A minibinder on the face of a methionine sulfoxide reductase

The surface in question was a mixed one: aromatic rings and greasy side chains, broken up by a lysine and a few acidic residues, spread over helices and the loops between them. It belongs to MsrA, the peptide methionine sulfoxide reductase of Methanococcoides burtonii, an enzyme that repairs oxidized methionines. The binder laid against it was a small protein of three helices, and its first two helices did most of the touching. The structures and outcomes below were all computed, not measured; treat them as plausible predictions that no experiment has confirmed.

Target sequence: MERATFAAGCFWGVEAAFSKVEGVISTKVGYTGGTLKDPTYKDVSTGSTGHAESIDIIFDESVITYGELLEVLWNTHDPTTKDSQGPDHGSQYRSAIFYHDDAQREAALRSREQLERSGKYDSTIKTEIVKASEFSPAEDYHQKYFQKLQFKR

Starting binder sequence: QRYEHTIYNIHKHILRVALRVDDPESEERMEELQEELFDLNAEIFEKASSEEQAEEYLESLEEELEEAEKEGDMEEMEEQLDEFEEFLEEQ

This is the structural model for those sequences.
């Protein structure tokens, strides 16, 4: 079991996307990358805490690789926008990879470079690649948001 | 997954208003409204006769909440949810 941490805009949809992936064992949404201790959603929503809305993933590396998780990440959002994602504006909605070891850092750098070279985007990739820090879980009502919705019988 | 963007927007309209109101009780009201939205979402899919009608109901609700968000008022949000529930009961 290994851990991965990403930010890619509003964490509701990000969790929905990763929870469907074979080899992902668990997901938790929360806040990381900033300095405010024990932040709330309201604190982070000011855009002034330095925290990003993020997903913390436990995955089975025998089923899915960290590199394959990075491909999922690139398909979940637009990584060319700074401090925003779609209609959501503020540093809390930034694209970021929070690496847990040197292997993840190297894989993230290679994956971002490959995406830049692919020509898929006309603009540069703005995704930050920084060392993971304390992850603060978001409030329970944010967890598994779309999975908790009842669409029909 | 075709409804996911519209459902996302519906929930974000309410969340954005709740965050703008500097009220110590806003988190509790947010949780109550979230439960109401889950119930309403389930009712939309129970009442709709087709996926197309469910999408129409969701889009109509989103438009009403978008307008209510411009007013920046939690009471307007709650009123729009109640009115939509009444509309669905008539269907």
């Amino acid at each position: 079991m290994e851990r991965a941490t990403f930010a890619a805009g509003c964490f509701w949809g990000v969790e929905a996307a990763f929870s469907k992936v074979e080899g992902v064992i668990s997901t938790k949404v929360g806040y990381t990358g900033g300095t405010l201790k024990d932040p709330t959603y309201k604190d982070v929503s000011t855009g002034s805490t330095g925290h990003a809305e993020s997903i913390d993933i436990i995955f089975d590396e025998s089923v899915i690789t960290y590199g394959e998780l990075l491909e999922v990440l690139w398909n979940t959002h637009d990584p060319t926008t700074k401090d925003s994602q779609g209609p959501d504006h503020g540093s809390q909605y930034r694209s970021a990879i929070f690496y847990h070891d040197d292997a993840q850092r190297e894989a993230a750098l290679r994956s971002r470079e490959q995406l830049e070279r692919s020509g898929k985007y006309d603009s540069t990739i703005k995704t930050e690649i920084v060392k993971a820090s304390e992850f603060s879980p978001a409030e329970d009502y944010h967890q598994k948001y779309f999975q908790k919705l009842q669409f029909k019988r | 997954q075709r409804y996911e963007h519209t459902i996302y927007n519906i929930h974000k309209h309410i969340l954005r208003v709740a965050l703008r109101v500097d009220d110590p009780e806003s988190e509790e009201r947010m949780e109550e409204l979230q439960e109401e939205l889950f119930d309403l979402n389930a009712e939309i899919f129970e009442k709709a006769s087709s996926e197309e009608q469910a999408e129409e109901y969701l889009e109509s609700l989103e438009e009403e909440l978008e307008e209510a968000e411009k007013e920046g008022d939690m009471e307007e949000m709650e009123e729009q949810l109640d009115e939509f529930e009444e509309f669905l009961e008539e269907q």

On the target, the covered surface fell into three regions. The first held W12 and, beside it in a loop, C10, with D88 and Y93 close by. The second was the helix carrying Y41, K42 and S45. The third was the tail end of the chain: Y141, Y145, F146, K148, L149 and F151. In the starting design, binder helix 1 ran across all three. Its I7 and Y8 met F146, its H11 and K12 sat by W12, and its L15 and L19 lay on Y41. Binder helix 2 covered the tail, with F38 against Y145, K148 and L149, and F45 against F151.

In each round, one or two mutations were made to the best design so far, called the baseline. A variant predicted to be better replaced the baseline; otherwise the baseline stayed.

Round 1. The mutations were Q1P and L19I. Binder residue Q1, in the loose start of the chain, had no steady contact with the target, while L19, on helix 1, packed against Y41 and K42. As for Q1P with L19I, the binder was predicted to end up binding about as well as before, so the baseline did not change. P1 still touched nothing steadily, and I19 kept Y41 but lost K42. Isoleucine and leucine are both greasy and alike in size, which probably explains the small effect.

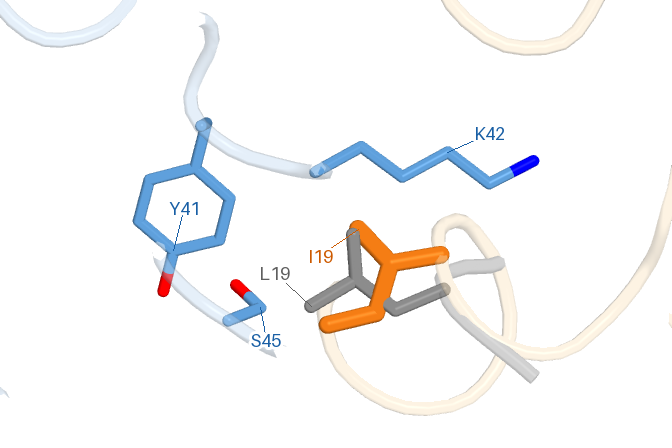
L19I on the binder, with target residues Y41, K42 and S45; the old side chain is gray, the new one orange and the target's residues blue. Here and below, any dashes link polar atoms that lie close in one sampled model; the text counts only contacts that most of the models share.

Round 2. Next came E4L and K12E, both on helix 1. E4 only grazed F146. K12 did more, lying on W12 and hydrogen-bonding to Y41 and Y93. The double variant was likely to bind the target about as well as the baseline, which was kept. L4 now packed on F146, but E12 was left with a slight touch on Y93, and the whole binder shifted its pose. The new greasy contact may have paid for the lost hydrogen bonds, though the pair was never split to check.

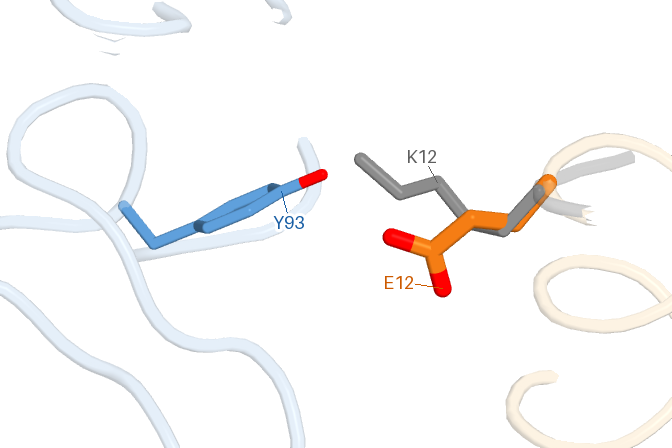
K12E beside target residue Y93, with the old binder laid onto the new pose.

Round 3. A single mutation, Y3W, was made near the start of helix 1, where Y3 had no steady contact with the target. Swap in Y3W and the binder was predicted to end up a much stronger binder. W3 joined the baseline. The new tryptophan packed on L149, and the pose moved with it: E4 now lay on F146 and I7 on Y145, while K12 gave up W12 and its hydrogen bond to Y41. The likeliest reason is that a large, mostly greasy ring suited a leucine that had room for a partner.

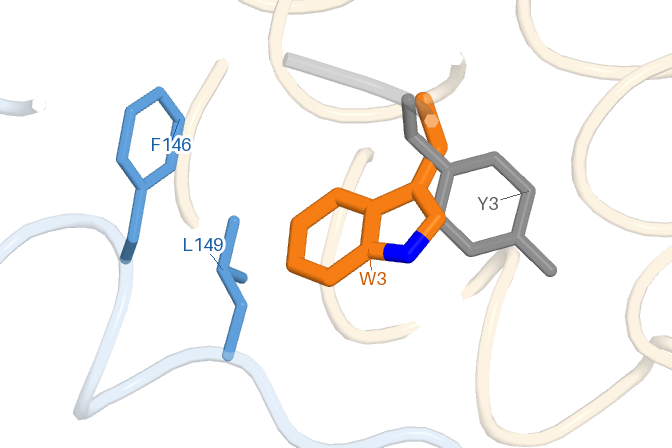
Y3W with target residues F146 and L149, the old binder laid onto the new pose.

Round 4. The mutation was E4F, right beside the new tryptophan. In the baseline, E4 packed on F146. By prediction, the E4F mutant should bind the target far less avidly than the baseline, and E4 was retained. F4 still packed on F146 and added G13, yet the pose shifted again: I7 left Y145, L15 left S45, and A18 lost its backbone hydrogen bond to K42. An extra aromatic contact did not help here, perhaps because the bulky ring pushed the helix out of place.

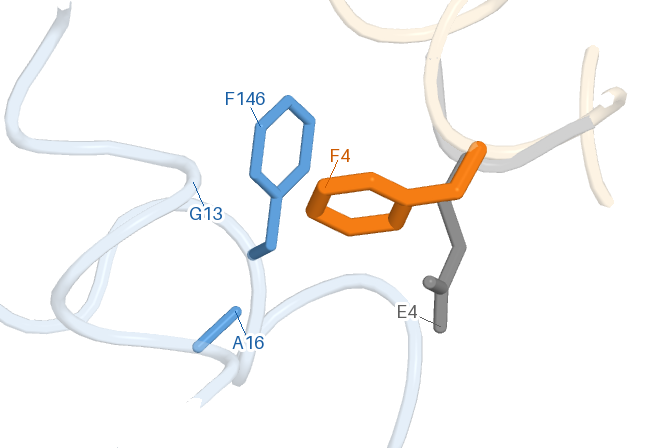
E4F with target residues G13, A16 and F146, the old binder laid onto the new pose.

Round 5. V21E and F45S were tried together. V21, in the loop between helices 1 and 2, made a hydrogen bond to K42 through its backbone. F45, on helix 2, packed on L149, Q150 and F151. Predicted standing of V21E with F45S against the baseline: it underperformed by a wide margin, and both changes were dropped. Neither E21 nor S45 of the binder held any steady contact, and the pose shifted. Serine is too small and polar to replace a ring on a greasy patch, which probably accounts for part of the loss, but V21E was not tested apart from it.

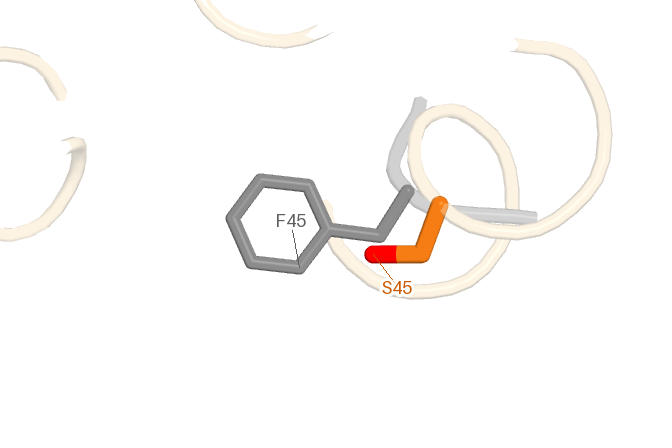
F45S, with the old binder laid onto the new pose and no target residue close enough to be drawn.

Round 6. The mutations were N41F on helix 2 and S49E in the loop after it. N41 packed on L149, and S49 just brushed F151. As for N41F with S49E, the binder was predicted to end up binding better, and both entered the baseline. F41 still packed on L149, now with an aromatic ring, and E49 lightly touched F151 and R153. I7 let go of Y145. The gain may have come from a greasier partner for L149, though the two changes arrived together and the share of each is unknown.

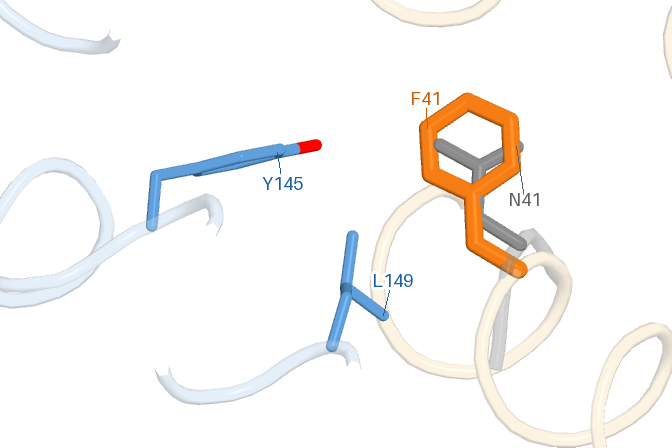
N41F with target residues Y145 and L149.

Round 7. I7E and E35D came next. I7, on helix 1, lightly touched W12, Y145, F146 and L149 all at once, and E35, on helix 2, packed on Y141. The double variant was likely to bind the target far less avidly than the baseline, which stood. The model could not place this variant reliably, so no new contacts can be described. A plausible cause is the negative charge that I7E set among greasy and aromatic residues; E35D, which only shortened an acidic side chain, looks the milder change, but it was not tested alone.

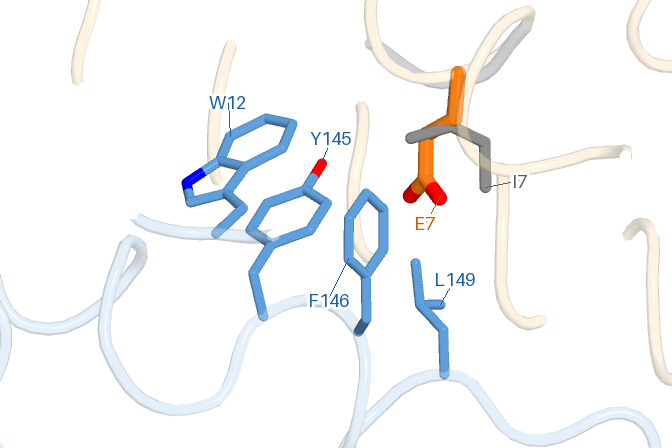
I7E with target residues W12, Y145, F146 and L149, the variant laid onto the earlier design's pose.

Round 8. L19 was revisited with L19K. In the current baseline, this leucine packed on K42 and S45. Swap in L19K and the binder was predicted to end up a weaker binder, so L19 stayed. K19 hydrogen-bonded to the backbone of S45 and still packed on that residue, but it no longer packed on K42. M30 of the binder lost K42 as well. Two positive charges side by side tend to repel, and that may have outweighed the new hydrogen bond.

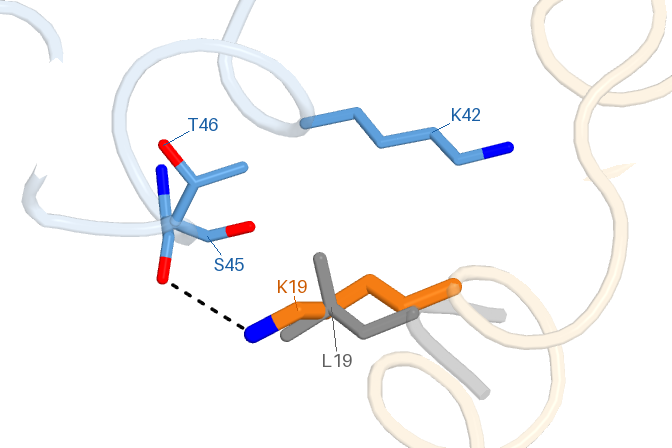
L19K with target residues K42, S45 and T46.

Round 9. The mutations were E27P and F41E, both on helix 2. E27 hydrogen-bonded to T40 and packed on T40 and K42, although it also sat near E139, which carries the same charge. F41 packed on L149. The double mutant should, by prediction, bind the target far less avidly than the baseline, and neither change was kept. Again the predicted pose was too uncertain to read contacts from. F41E put a charge where a ring had met a leucine, a likely source of trouble, but how much E27P added cannot be said.

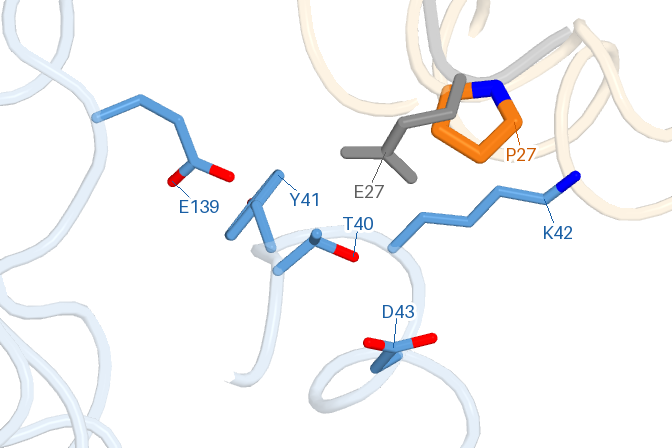
E27P with target residues T40, Y41, K42, D43 and E139, the variant laid onto the earlier design's pose.

Round 10. K12Q and F38T were paired. K12 now formed a salt bridge with D88 and a hydrogen bond to Y93, while F38 packed on Y145, K148 and L149. Predicted standing of K12Q with F38T against the baseline: it underperformed badly, and the baseline held. Q12 kept only faint touches on Y41 and Y93, and T38 only faint ones on Y145 and L149. Glutamine has no charge to offer D88, and threonine is much smaller than phenylalanine; either loss, or both, could lie behind the result.

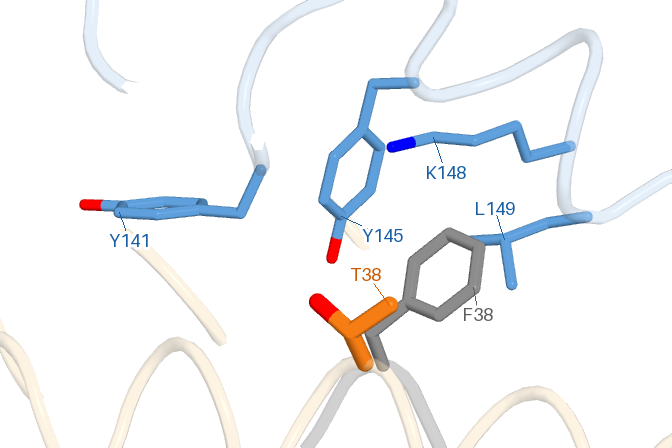
F38T with target residues Y141, Y145, K148 and L149.

Round 11. W3Y, which restored the original tyrosine, came with D23K. W3 packed on L149, and D23, in the loop between helices 1 and 2, only grazed K42. As for W3Y with D23K, the binder was predicted to end up binding far worse, and both were discarded. Y3 slipped away to a light touch on R153, K23 had no steady contact, and the pose shifted. Losing the tryptophan's contact with L149 fits the earlier gain from Y3W, but D23K also placed a positive charge near K42, so the blame stays shared.

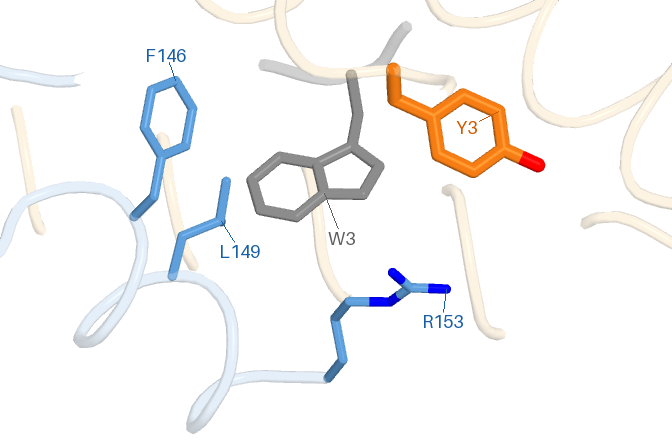
W3Y with target residues F146, L149 and R153.

Round 12. L65F fell on helix 3, where L65 had no steady contact with the target. This variant was likely to bind the target about as well as the baseline, which was left alone. F65 did not reach the target either. I7 picked up Y145 and L19 picked up T46, with no predicted benefit. The probable reason is simply that the site lay away from the interface.

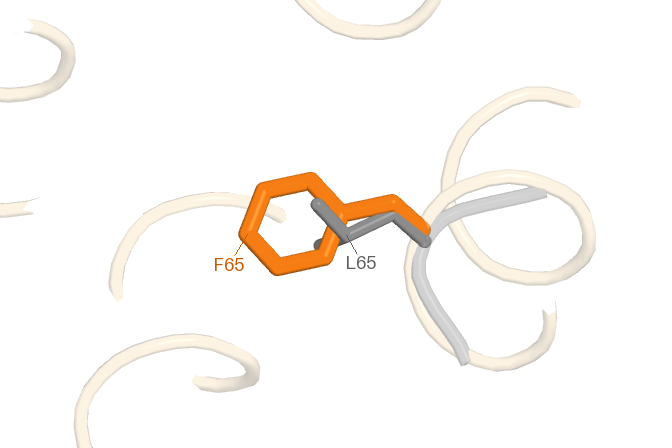
L65F, with no target residue close enough to be drawn.

Round 13. E4Q and H5R were neighbors on helix 1. E4 packed on F146, and H5 had no steady contact. Swap in E4Q and H5R and the binder was predicted to end up a stronger binder, so both were carried forward. Q4 still packed on F146. R5 packed on P87 and formed a salt bridge with D88. Nearby, Y8 exchanged its hydrogen bond to D88 for one to Y93, and K12 lost its own bond to Y93. The attraction between the arginine and the acidic D88 is the most visible candidate for the gain, though E4Q was not tested separately.

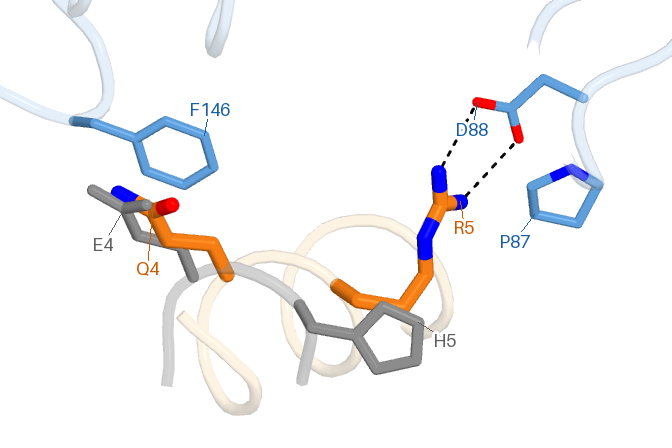
E4Q and H5R with target residues P87, D88 and F146.

Round 14. Q34M was made on helix 2, where Q34 packed on Y141. The mutant should, by prediction, bind the target just as the baseline does, and Q34 remained. M34 packed on Y141 too, and W3 regained L149. Methionine is about as long as glutamine and can lie on a ring in much the same way, which may be why little changed.

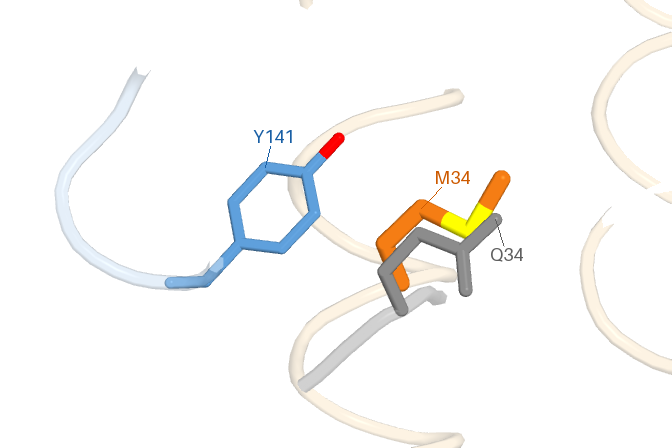
Q34M with target residue Y141.

Round 15. L15A on helix 1 was combined with E51Q on helix 3. L15 packed on Y41 and S45, and E51 packed on F151. Predicted standing of L15A with E51Q against the baseline: it underperformed by a large margin, and neither was adopted. A15 barely reached Y41 and lost S45, while Q51 went on packing against F151. W3, I7 and L19 each gained a contact, yet not enough to compensate. The small alanine probably left a gap beside Y41, and since Q51 kept its contact, suspicion falls more on L15A, without proof.

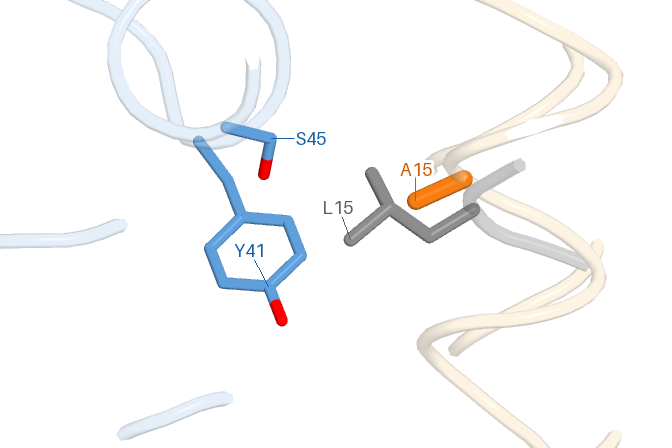
L15A with target residues Y41 and S45.

Round 16. Q34S and F38L were both on helix 2. Q34 packed on Y141, and F38 packed on Y145, K148 and L149. As for Q34S with F38L, the binder was predicted to end up binding about as well as before, and the baseline stayed put. S34 packed on Y141 and hydrogen-bonded to it. L38 kept Y145 and L149, traded K148 for Y141, and remained a greasy side chain of fair size, which may be why the swap was tolerated.

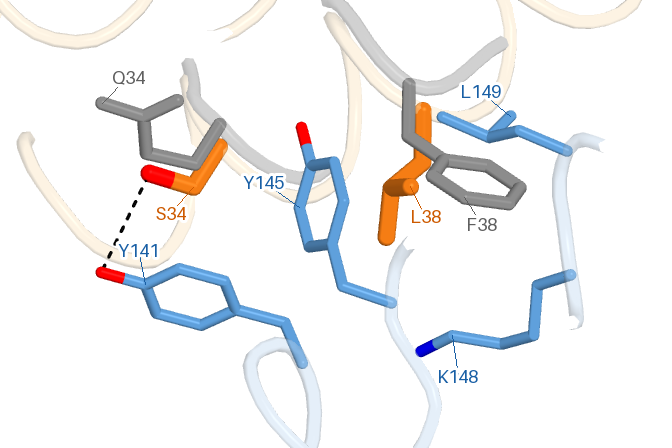
F38L and Q34S with target residues Y141, Y145, K148 and L149.

Round 17. F38L returned, this time with A42I. F38 packed on Y145, K148 and L149, and A42, one turn further along helix 2, just touched L149. The double variant was likely to bind the target less avidly than the baseline, and it was set aside. L38 kept all three of its partners, and I42 only brushed K148 and L149. Elsewhere, K12 lost its salt bridge with D88 and S26 its hydrogen bond to K42. As F38L had been tolerated beside Q34S, the bulkier I42 may have disturbed the fit, but that remains a guess.

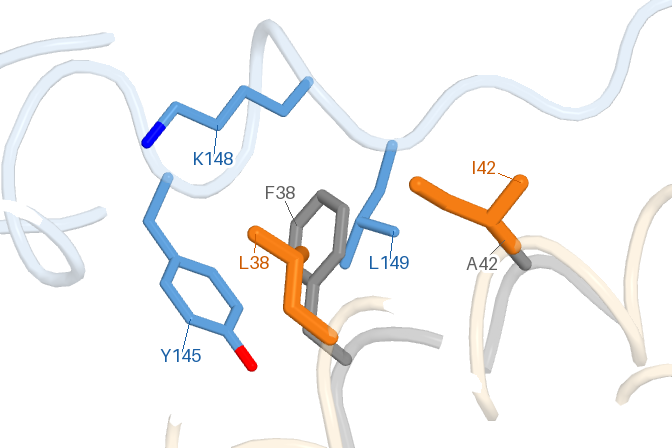
F38L and A42I with target residues Y145, K148 and L149.

The overall best was therefore the baseline set in round 13, which carried Y3W, N41F, S49E, E4Q and H5R. It was predicted to bind far better than the starting design.

Final binder sequence: QRWQRTIYNIHKHILRVALRVDDPESEERMEELQEELFDLFAEIFEKAESEEQAEEYLESLEEELEEAEKEGDMEEMEEQLDEFEEFLEEQ

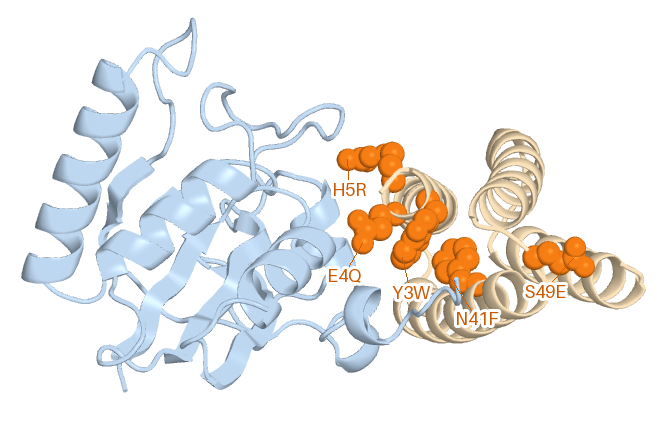
The whole final complex, target pale blue and binder pale orange, with the side chains that differ from the start shown as orange spheres.

What does this target want from a binder? Above all, the predictions favor greasy and aromatic side chains over its tail. Position 3 has the clearest case: tryptophan alone brought a large predicted gain, and the variant that reversed it lost heavily. Position 41 favors phenylalanine over glutamate, and position 45 seems to need its ring, though both were tested only in pairs. Position 38 accepted leucine once, while threonine was part of a heavy loss. I7 is best left greasy, without a charge.

Along Y41, K42 and S45, the predictions favor leucine at position 15 and leucine or isoleucine at 19. Lysine at 19, next to K42, was predicted to cost affinity even when tested alone. Alanine at 15 looks too small, with the usual doubt about its partner mutation.

Near D88, positive charge looks useful. R5 and K12 both paired with it in the final model, though K12E passed without harm in the starting design, so K12 may not be essential in every pose. Position 4 deserves care: glutamine belonged to a winning pair, but phenylalanine alone was sharply worse despite touching more of the target. Position 34 is forgiving, since glutamine, methionine and serine all kept Y141.

The broader lesson is to match the chemistry of each patch and then check that the pose survives. A new contact is worth little if the helix must move off its other partners to make it.